Mutating an antibody against a Streptomyces DUF3846 protein

The target was a DUF3846 domain-containing protein from Streptomyces: MPKTTTTTESYALLLRTDGTFELLDWPNGTHVHLNTLYKAIGCQNVAAVDITDKLTMWLDDEGLYNGSVVNRPATLLYAAHQPPHQLYYGHAVITGGTDRHGNTLGLTRDQVLELVEHHLMTLDIPIPAQRTN

The starting antibody Fv, numbered sequentially along each chain, was: VH: DVQLQESGPSLVKPSQTLSLTCSVTGDSITSGQWSWIRKFPGNRLEYMGYVNYSGGTFYNPSLKSRISITRDTSKNQYYLDLNSVTTEDTATYYCANLLKGYWGQGTLVTVSA VL: DIVLTQSPATLSVTPGNSVSLSCRASQSVELFLHWYQQKSHESPRLLIKFNDEPVSGIPSRFSGSGSGTDFTLSINSVETEDFGMYFCQQSKSIAFTFGGGTKLEIK

Modelled complex:
């Protein structure tokens, strides 16, 4: 039987605008990654936002313009790692970092558990104030 | 090794505030999520709430506004206050970090006139 | 809240036999389901996290399986030290919730 390992990069995490989340399989093969993102987010073009060198957030590239709702969980996740400078809109998918060839890595089990713990701890926290100057 | 230890009174009168301390050694309460859980007679476990690494809190709606969880990072301790207790609050109280699998020994608190 | 229903409530077994304990969730918890053992006068002990990942130091006779709403804790060749209460717990949604437990006892 295959052994469970916490270092396998097999997951992505969908953070919905309503505060729910869903664990996704992150498929092998870089050509299927975009379709996974399009289906999960519900869009035809995605933008990548680097949260850290090990965490990438994917969103609808046109989310500011198409009436999408603010994603409080994604916005708060970014703010936990970087100075906040904008709101993020629409459903968000969290993946790992990139390898040396630019391929998007999945999340390990430990990364998933840490992200879910953070998400659940911040459900009621207000979005940080944004300066518009 | 990580140890969590509950301390506080074992007997509290109805309408008073139940106050407990969790002392943590071997890990810092500024990392992760630190919870209170209680076990009623009859083996029912109830998640009460947490305080996290930044001091943020969550409280189970079943406890309404009766619960408060606070911390003192300089002592590496966190605290439970449960106001306006009744006999239905009689339980064994545990401090825990569920993700890391740490649990205190538990302390039985009896609410009785 | 997500309700976790454990069955059976009590399971009597002769040491050396294998058993399976069931946990059903009222809605999908995906893989965010964890198993605890609690012996008399002891604190809960985390056995399996994230559905099927044994915690370090847990005997290999313990294993978890399932997904979504149906989960199983299996104990191969039960030993006398295994008797006690077993709880499932979900971490998909706050507040976290626990099952009502299964008592594993000697036949």

All structures and binding outcomes here were computed, and none was measured.

Step 1 combined heavy-chain Y50M in CDR-H2 with light-chain D52N in CDR-L2. Tyr50 had rested on target Met121 and hydrogen-bonded to the target backbone at Leu120 and Met121, while Asp52 formed a salt bridge with target Arg109. The predicted hold on the target became much tighter, and this variant became the incumbent. Met50 kept only the nonpolar contact with Met121, and Asn52 hydrogen-bonded to Arg109. Flexible methionine may have fitted better than a rigid ring, but neither mutation could be credited alone.

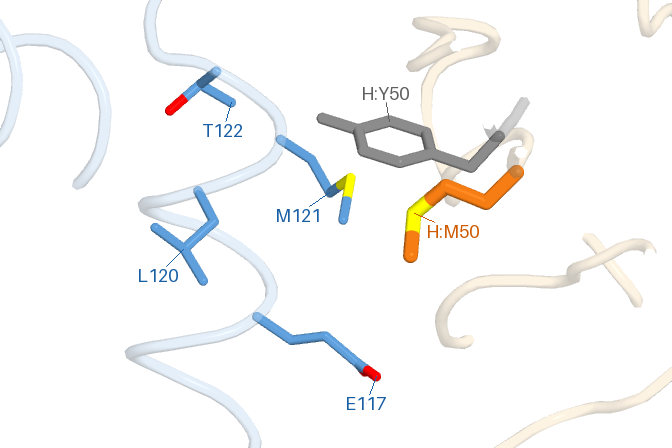
Heavy-chain Y50M near target Glu117, Leu120 and Met121, with the old side chain gray, the new one orange and target residues blue. Dashes in these pictures mark polar contacts in a single prediction; the discussion ignores those that don't recur across predictions.

Step 2 tried light-chain N52W, replacing the asparagine that hydrogen-bonded to target Arg109. The takeaway was that predicted binding deteriorated sharply, so Asn52 stayed. The variant could not be placed reliably on the target. Tryptophan is bulky and probably lacked what both aspartate and asparagine had offered, a small side chain with an oxygen to meet the arginine.

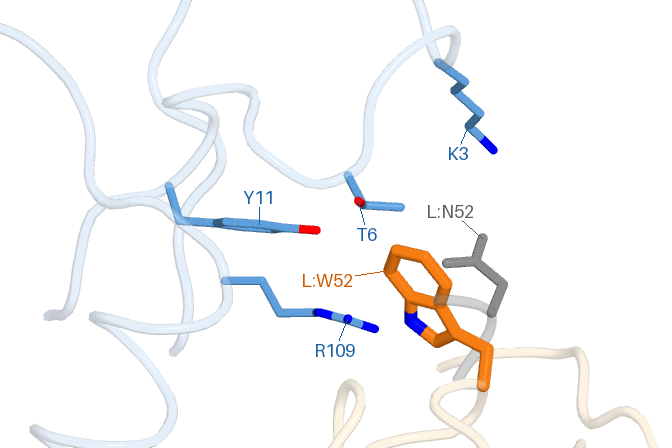
Light-chain N52W with target Tyr11 and Arg109.

Step 3 paired heavy-chain Y53H in CDR-H2 with heavy-chain L99D in CDR-H3. Tyr53 had touched and hydrogen-bonded to target His118, and Leu99 lay against target Leu113 and Glu114. The modelled complex was likely much looser than the incumbent's, and both mutations were dropped. No dependable arrangement emerged. Aspartate would put a negative charge beside a leucine and a glutamate, a plausible penalty, although the histidine may also have contributed.

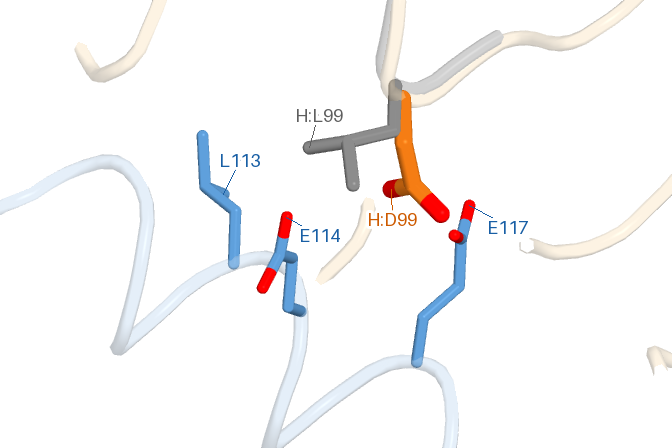
Heavy-chain L99D, overlaid on the incumbent's pose, with target Leu113, Glu114 and Glu117.

Step 4 introduced light-chain S91F in CDR-L3, where serine only grazed target Leu113, Val116 and Leu120. In this binder, the mutation reduced predicted binding and was set aside. Phe91 did reach Leu113 and Val116, but the antibody shifted: light-chain Phe32 lost Leu113, and heavy-chain Tyr53 lost target His118. The ring apparently made room for itself at the expense of existing contacts.

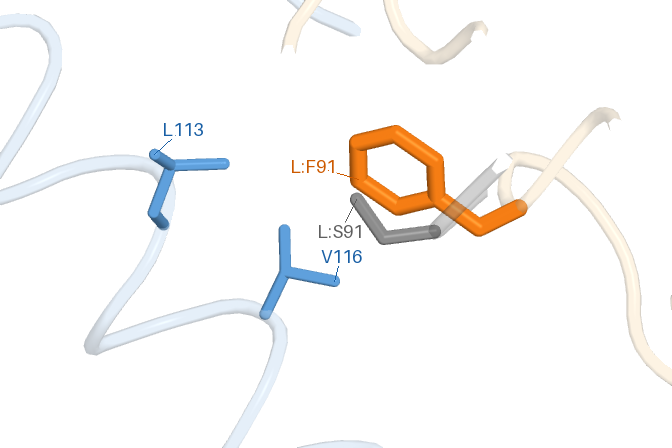
Light-chain S91F with target Leu113 and Val116.

Step 5 made the light-chain mutation F50N in CDR-L2. Phe50 had covered target Tyr11, Leu23, Arg109, Val112 and Leu113. The computed grip on the target was far looser, and Phe50 was kept. The variant's position was uncertain, but a small polar amide probably could not replace a broad ring over this largely hydrophobic patch.

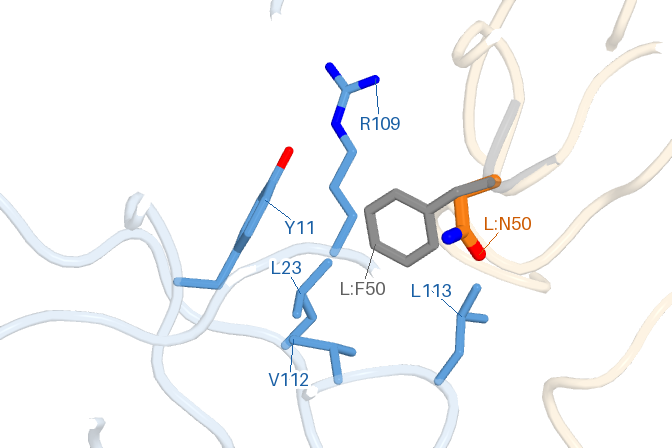
Light-chain F50N, overlaid on the incumbent's pose, with target Tyr11, Leu23, Arg109, Val112 and Leu113.

Step 6 tested light-chain F32R in CDR-L1, whose phenylalanine sat among target Phe21, Val112, Leu113 and Val116. The upshot was a steep decline in predicted binding, leaving the incumbent unchanged. No trustworthy complex was obtained. Those target side chains are all nonpolar, so arginine would likely have had to shed water without finding a partner for its charge.

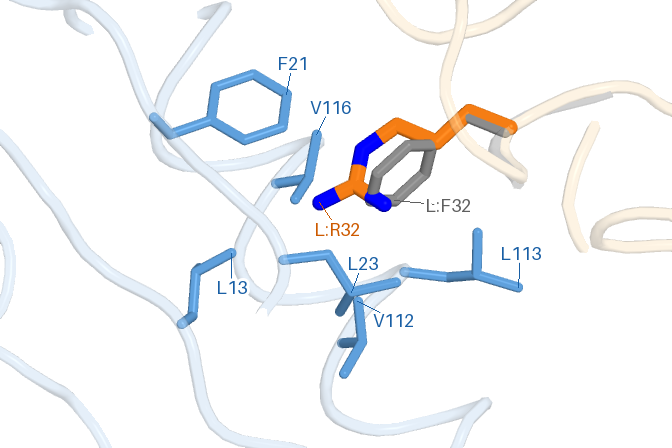
Light-chain F32R, overlaid on the incumbent's pose, with target Phe21, Val112, Leu113 and Val116.

Step 7 brought in light-chain L31F in CDR-L1, where leucine touched target Leu23. The complex bearing this mutation was predicted to be much looser than the incumbent's, so Leu31 remained. Its geometry could not be settled. Since both residues are hydrophobic, the difficulty was probably one of size or shape.

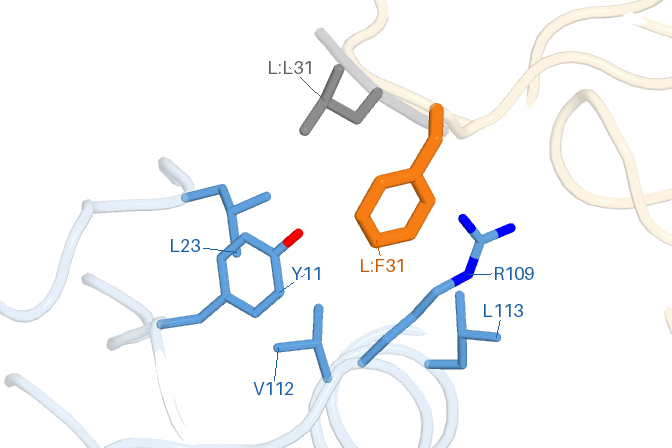
Light-chain L31F with target Tyr11, Leu23 and Leu113.

Step 8 added a hydroxyl through light-chain F96Y in CDR-L3. In the incumbent, Phe96 leaned against target Glu117 and Met121. The mutation boosted predicted binding and was carried forward. Tyr96 only brushed target Glu117 and Leu120, so the contacts did not explain the gain. A more polar ring may simply have been a better neighbour for the glutamate.

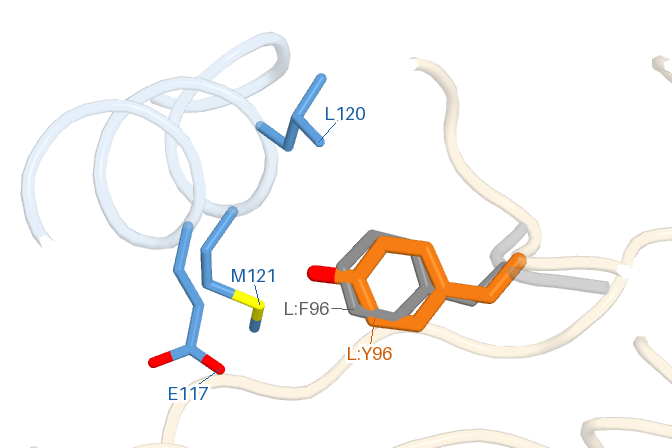
Light-chain F96Y with target Glu117, Leu120 and Met121.

Step 9 joined light-chain E30P in CDR-L1 to light-chain S91I. Glu30 had lain along target Glu22 and Leu23 and hydrogen-bonded to the Leu23 backbone, despite sharing Glu22's negative charge. Ser91 skimmed target Leu113, Val116 and Leu120. The predicted hold loosened greatly, and neither mutation was kept. With no reliable structure, the cause stayed open: proline restricts a loop and has no polar side chain, while isoleucine added bulk where phenylalanine had already fared poorly.

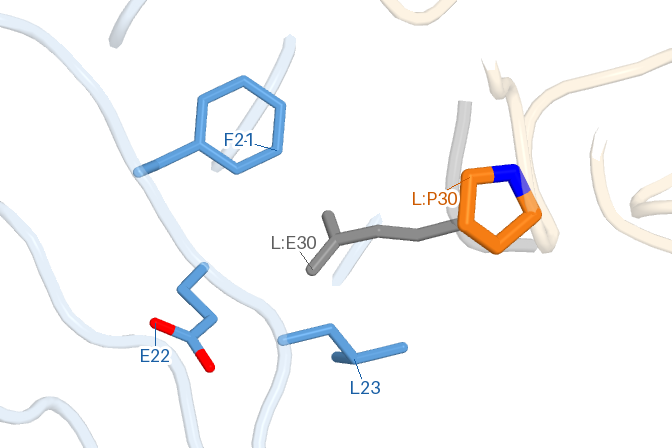
Light-chain E30P with target Phe21, Glu22 and Leu23.

Step 10 tried light-chain E30D, shortening the glutamate that lay by target Glu22 and hydrogen-bonded to the target backbone at Leu23. The takeaway was weaker predicted binding, and Glu30 stayed. Asp30 made no lasting contact, and light-chain Lys92 lost its hydrogen bond to the backbone of target Phe21. With the charge unchanged, the loss suggested that reach mattered.

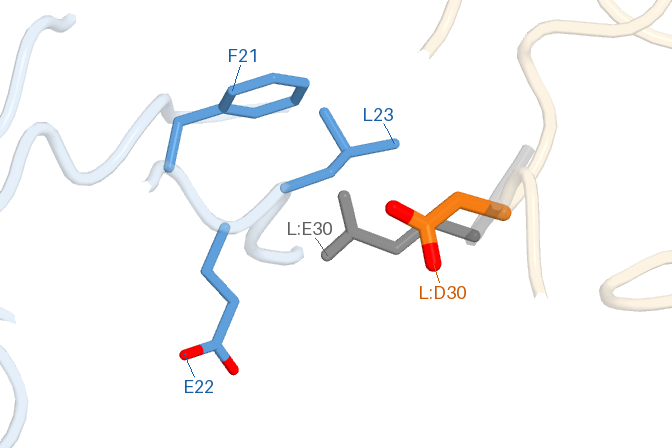
Light-chain E30D with target Phe21, Glu22 and Leu23.

Step 11 introduced light-chain S93N in CDR-L3, where serine lightly touched target Leu120. The modelled complex was likely looser than the incumbent's, and the mutation was discarded. Asn93 found no consistent partner, and heavy-chain Tyr53 lost its contact and hydrogen bond with target His118. The local contacts did not explain that effect on the other chain.

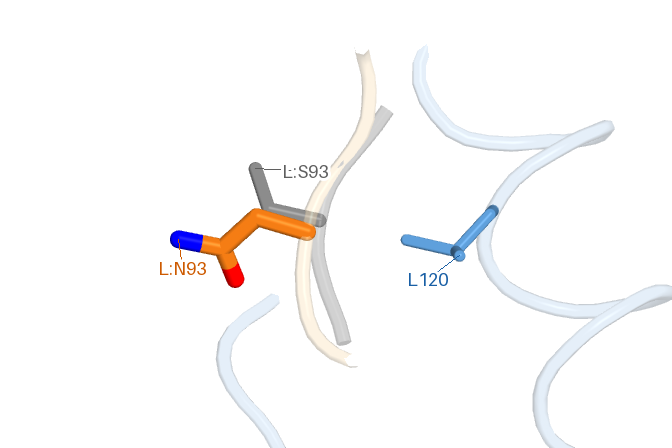
Light-chain S93N with target Leu120.

Step 12 tested light-chain L31M. By then, Leu31 was in contact with target Tyr11 and Leu23. In this binder, methionine greatly reduced predicted binding and was not adopted. The antibody moved, Met31 met target Leu113 instead, and light-chain Glu53 lost contact with target Arg109. Together with the phenylalanine result, this suggested that the site needed leucine's compact, branched shape as well as its hydrophobicity.

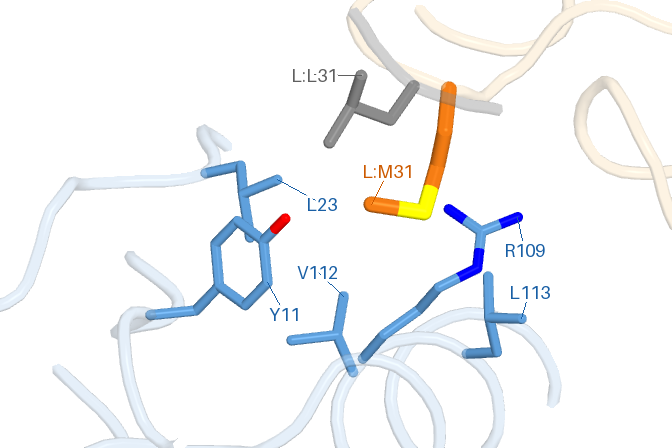
Light-chain L31M with target Tyr11, Leu23 and Leu113.

Step 13 made the light-chain mutation E30H, replacing the glutamate that touched target Glu22 and hydrogen-bonded to the target's Leu23 backbone. The computed hold was far looser, so the incumbent stood. No convincing placement was found. Histidine removed the like charge beside Glu22, but any relief was apparently outweighed by losing glutamate's length and flexibility.

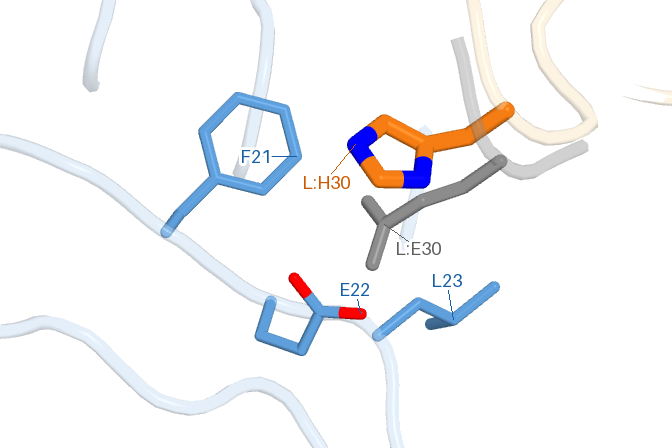
Light-chain E30H with target Phe21, Glu22 and Leu23.

Step 14 tried heavy-chain Q33N in CDR-H1, where glutamine lay against target Glu117 and Met121. The upshot was improved predicted binding, and the variant became the incumbent. Asn33 gave up Met121 but stayed against Glu117 and hydrogen-bonded to it. Light-chain Tyr96 now also hydrogen-bonded to Glu117, and heavy-chain Met50 moved into contact with it. The shorter amide probably let these neighbours organize around the target's carboxylate.

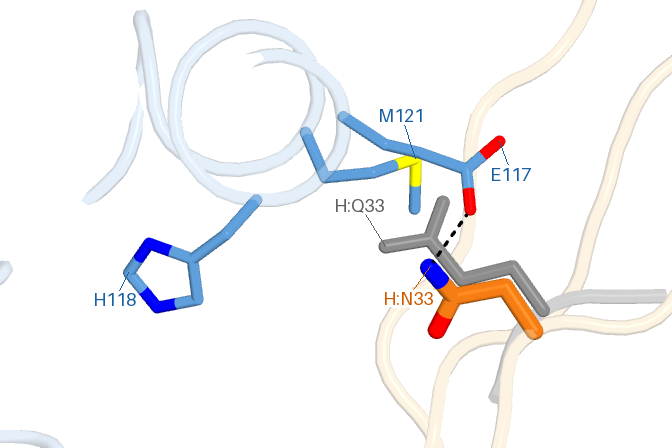
Heavy-chain Q33N with target Glu117, His118 and Met121.

Step 15 introduced light-chain F50K, replacing the ring that spanned target Tyr11, Leu23, Arg109, Val112 and Leu113. The resulting complex was predicted to be much looser than the incumbent's, and Phe50 remained. Lys50 formed a salt bridge with target Asp110, made a backbone hydrogen bond with Arg109 and still touched Arg109 and Leu113, but it left Tyr11, Leu23 and Val112. As with asparagine, losing hydrophobic coverage was the likely cost, and new polar bonds did not repay it.

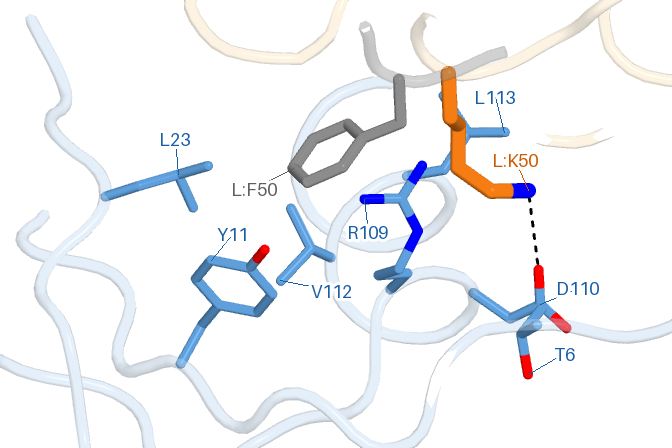
Light-chain F50K with target Tyr11, Leu23, Arg109, Asp110, Val112 and Leu113.

Step 16 combined heavy-chain F58I in CDR-H2 with light-chain E30W. Phe58 had rested on target Met121, while Glu30 touched target Glu22 and Leu23 and hydrogen-bonded to the latter's backbone. Together, the mutations sharply reduced predicted binding, and both were dropped. Ile58 contacted target Glu117 and Met121, and Trp30 spread over target Phe21, Glu22 and Leu23 without the hydrogen bond. Heavy-chain Leu99 slipped off target Leu113 and Glu117. The added contacts may have disturbed better ones, though the mutations' effects could not be separated.

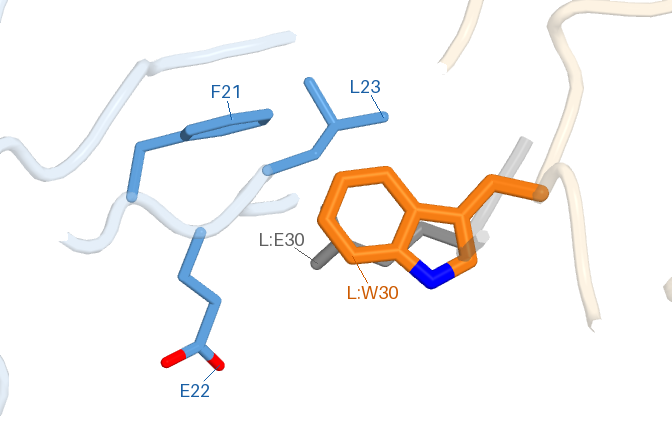
Light-chain E30W with target Phe21, Glu22 and Leu23.

Step 17 paired light-chain S93T with light-chain Y96A. Ser93 had grazed target Leu120, and Tyr96 hydrogen-bonded to target Glu117. The predicted hold became much looser, and the incumbent was retained. Thr93 brushed Leu120 as serine had, whereas Ala96 made no stable contact, and heavy-chain Met50 lost Glu117. Removing the tyrosine's ring and hydroxyl was the likelier cause, but a contribution from threonine could not be excluded.

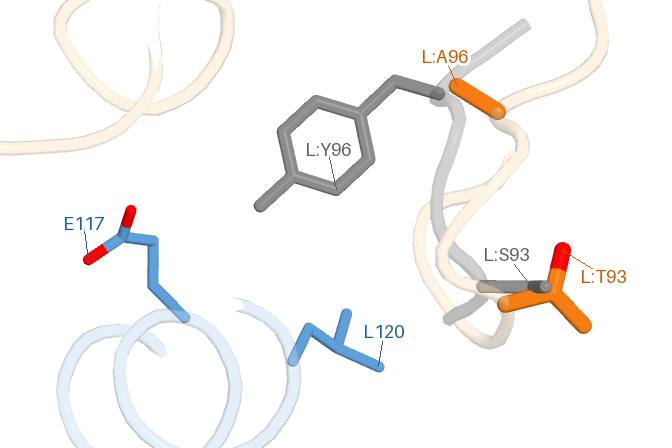
Light-chain S93T and Y96A with target Glu117 and Leu120.

The best design came from step 14 and was predicted to bind far better than the starting antibody, with a confidently modelled interface. It carried heavy-chain Q33N and Y50M and light-chain D52N and F96Y.

Its sequence was: VH: DVQLQESGPSLVKPSQTLSLTCSVTGDSITSGNWSWIRKFPGNRLEYMGMVNYSGGTFYNPSLKSRISITRDTSKNQYYLDLNSVTTEDTATYYCANLLKGYWGQGTLVTVSA VL: DIVLTQSPATLSVTPGNSVSLSCRASQSVELFLHWYQQKSHESPRLLIKFNNEPVSGIPSRFSGSGSGTDFTLSINSVETEDFGMYFCQQSKSIAYTFGGGTKLEIK

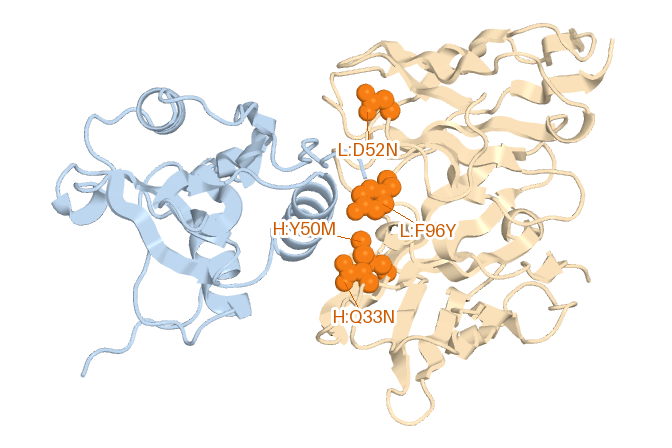
The whole final complex, with the target pale blue, the antibody pale orange and side chains differing from the start as orange spheres.

For this target, the predictions favored hydrophobic cover over the patch formed by Tyr11, Phe21, Leu23, Val112, Leu113 and Val116. Light-chain Phe32 and Phe50 supplied broad rings and Leu31 a compact, branched side chain. Further along the target's helix, heavy-chain Leu99 lay against Leu113, Glu114 and Glu117, light-chain Ile94 met Leu120, and heavy-chain Met50, Asn52 and Phe58 gathered around Met121.

Among polar contacts, the predictions favored neutral hydrogen-bond donors for target Glu117, namely heavy-chain Asn33 and light-chain Tyr96. Target Arg109 suited a small polar residue at light-chain position 52, with a salt bridge from light-chain Glu53 alongside, and target Asp110 paired with light-chain Lys49. Along the target's strand, light-chain Glu30 and Lys92 hydrogen-bonded to the backbone at Leu23 and Phe21, and no tested variant replacing Glu30 matched it.

The predictions disfavored polar or charged side chains on the hydrophobic patch, reshaping light-chain Leu31, and extra bulk at light-chain positions 52, 91 and 93. A new salt bridge or a larger contact surface offered no predicted benefit when it displaced interactions that already fitted.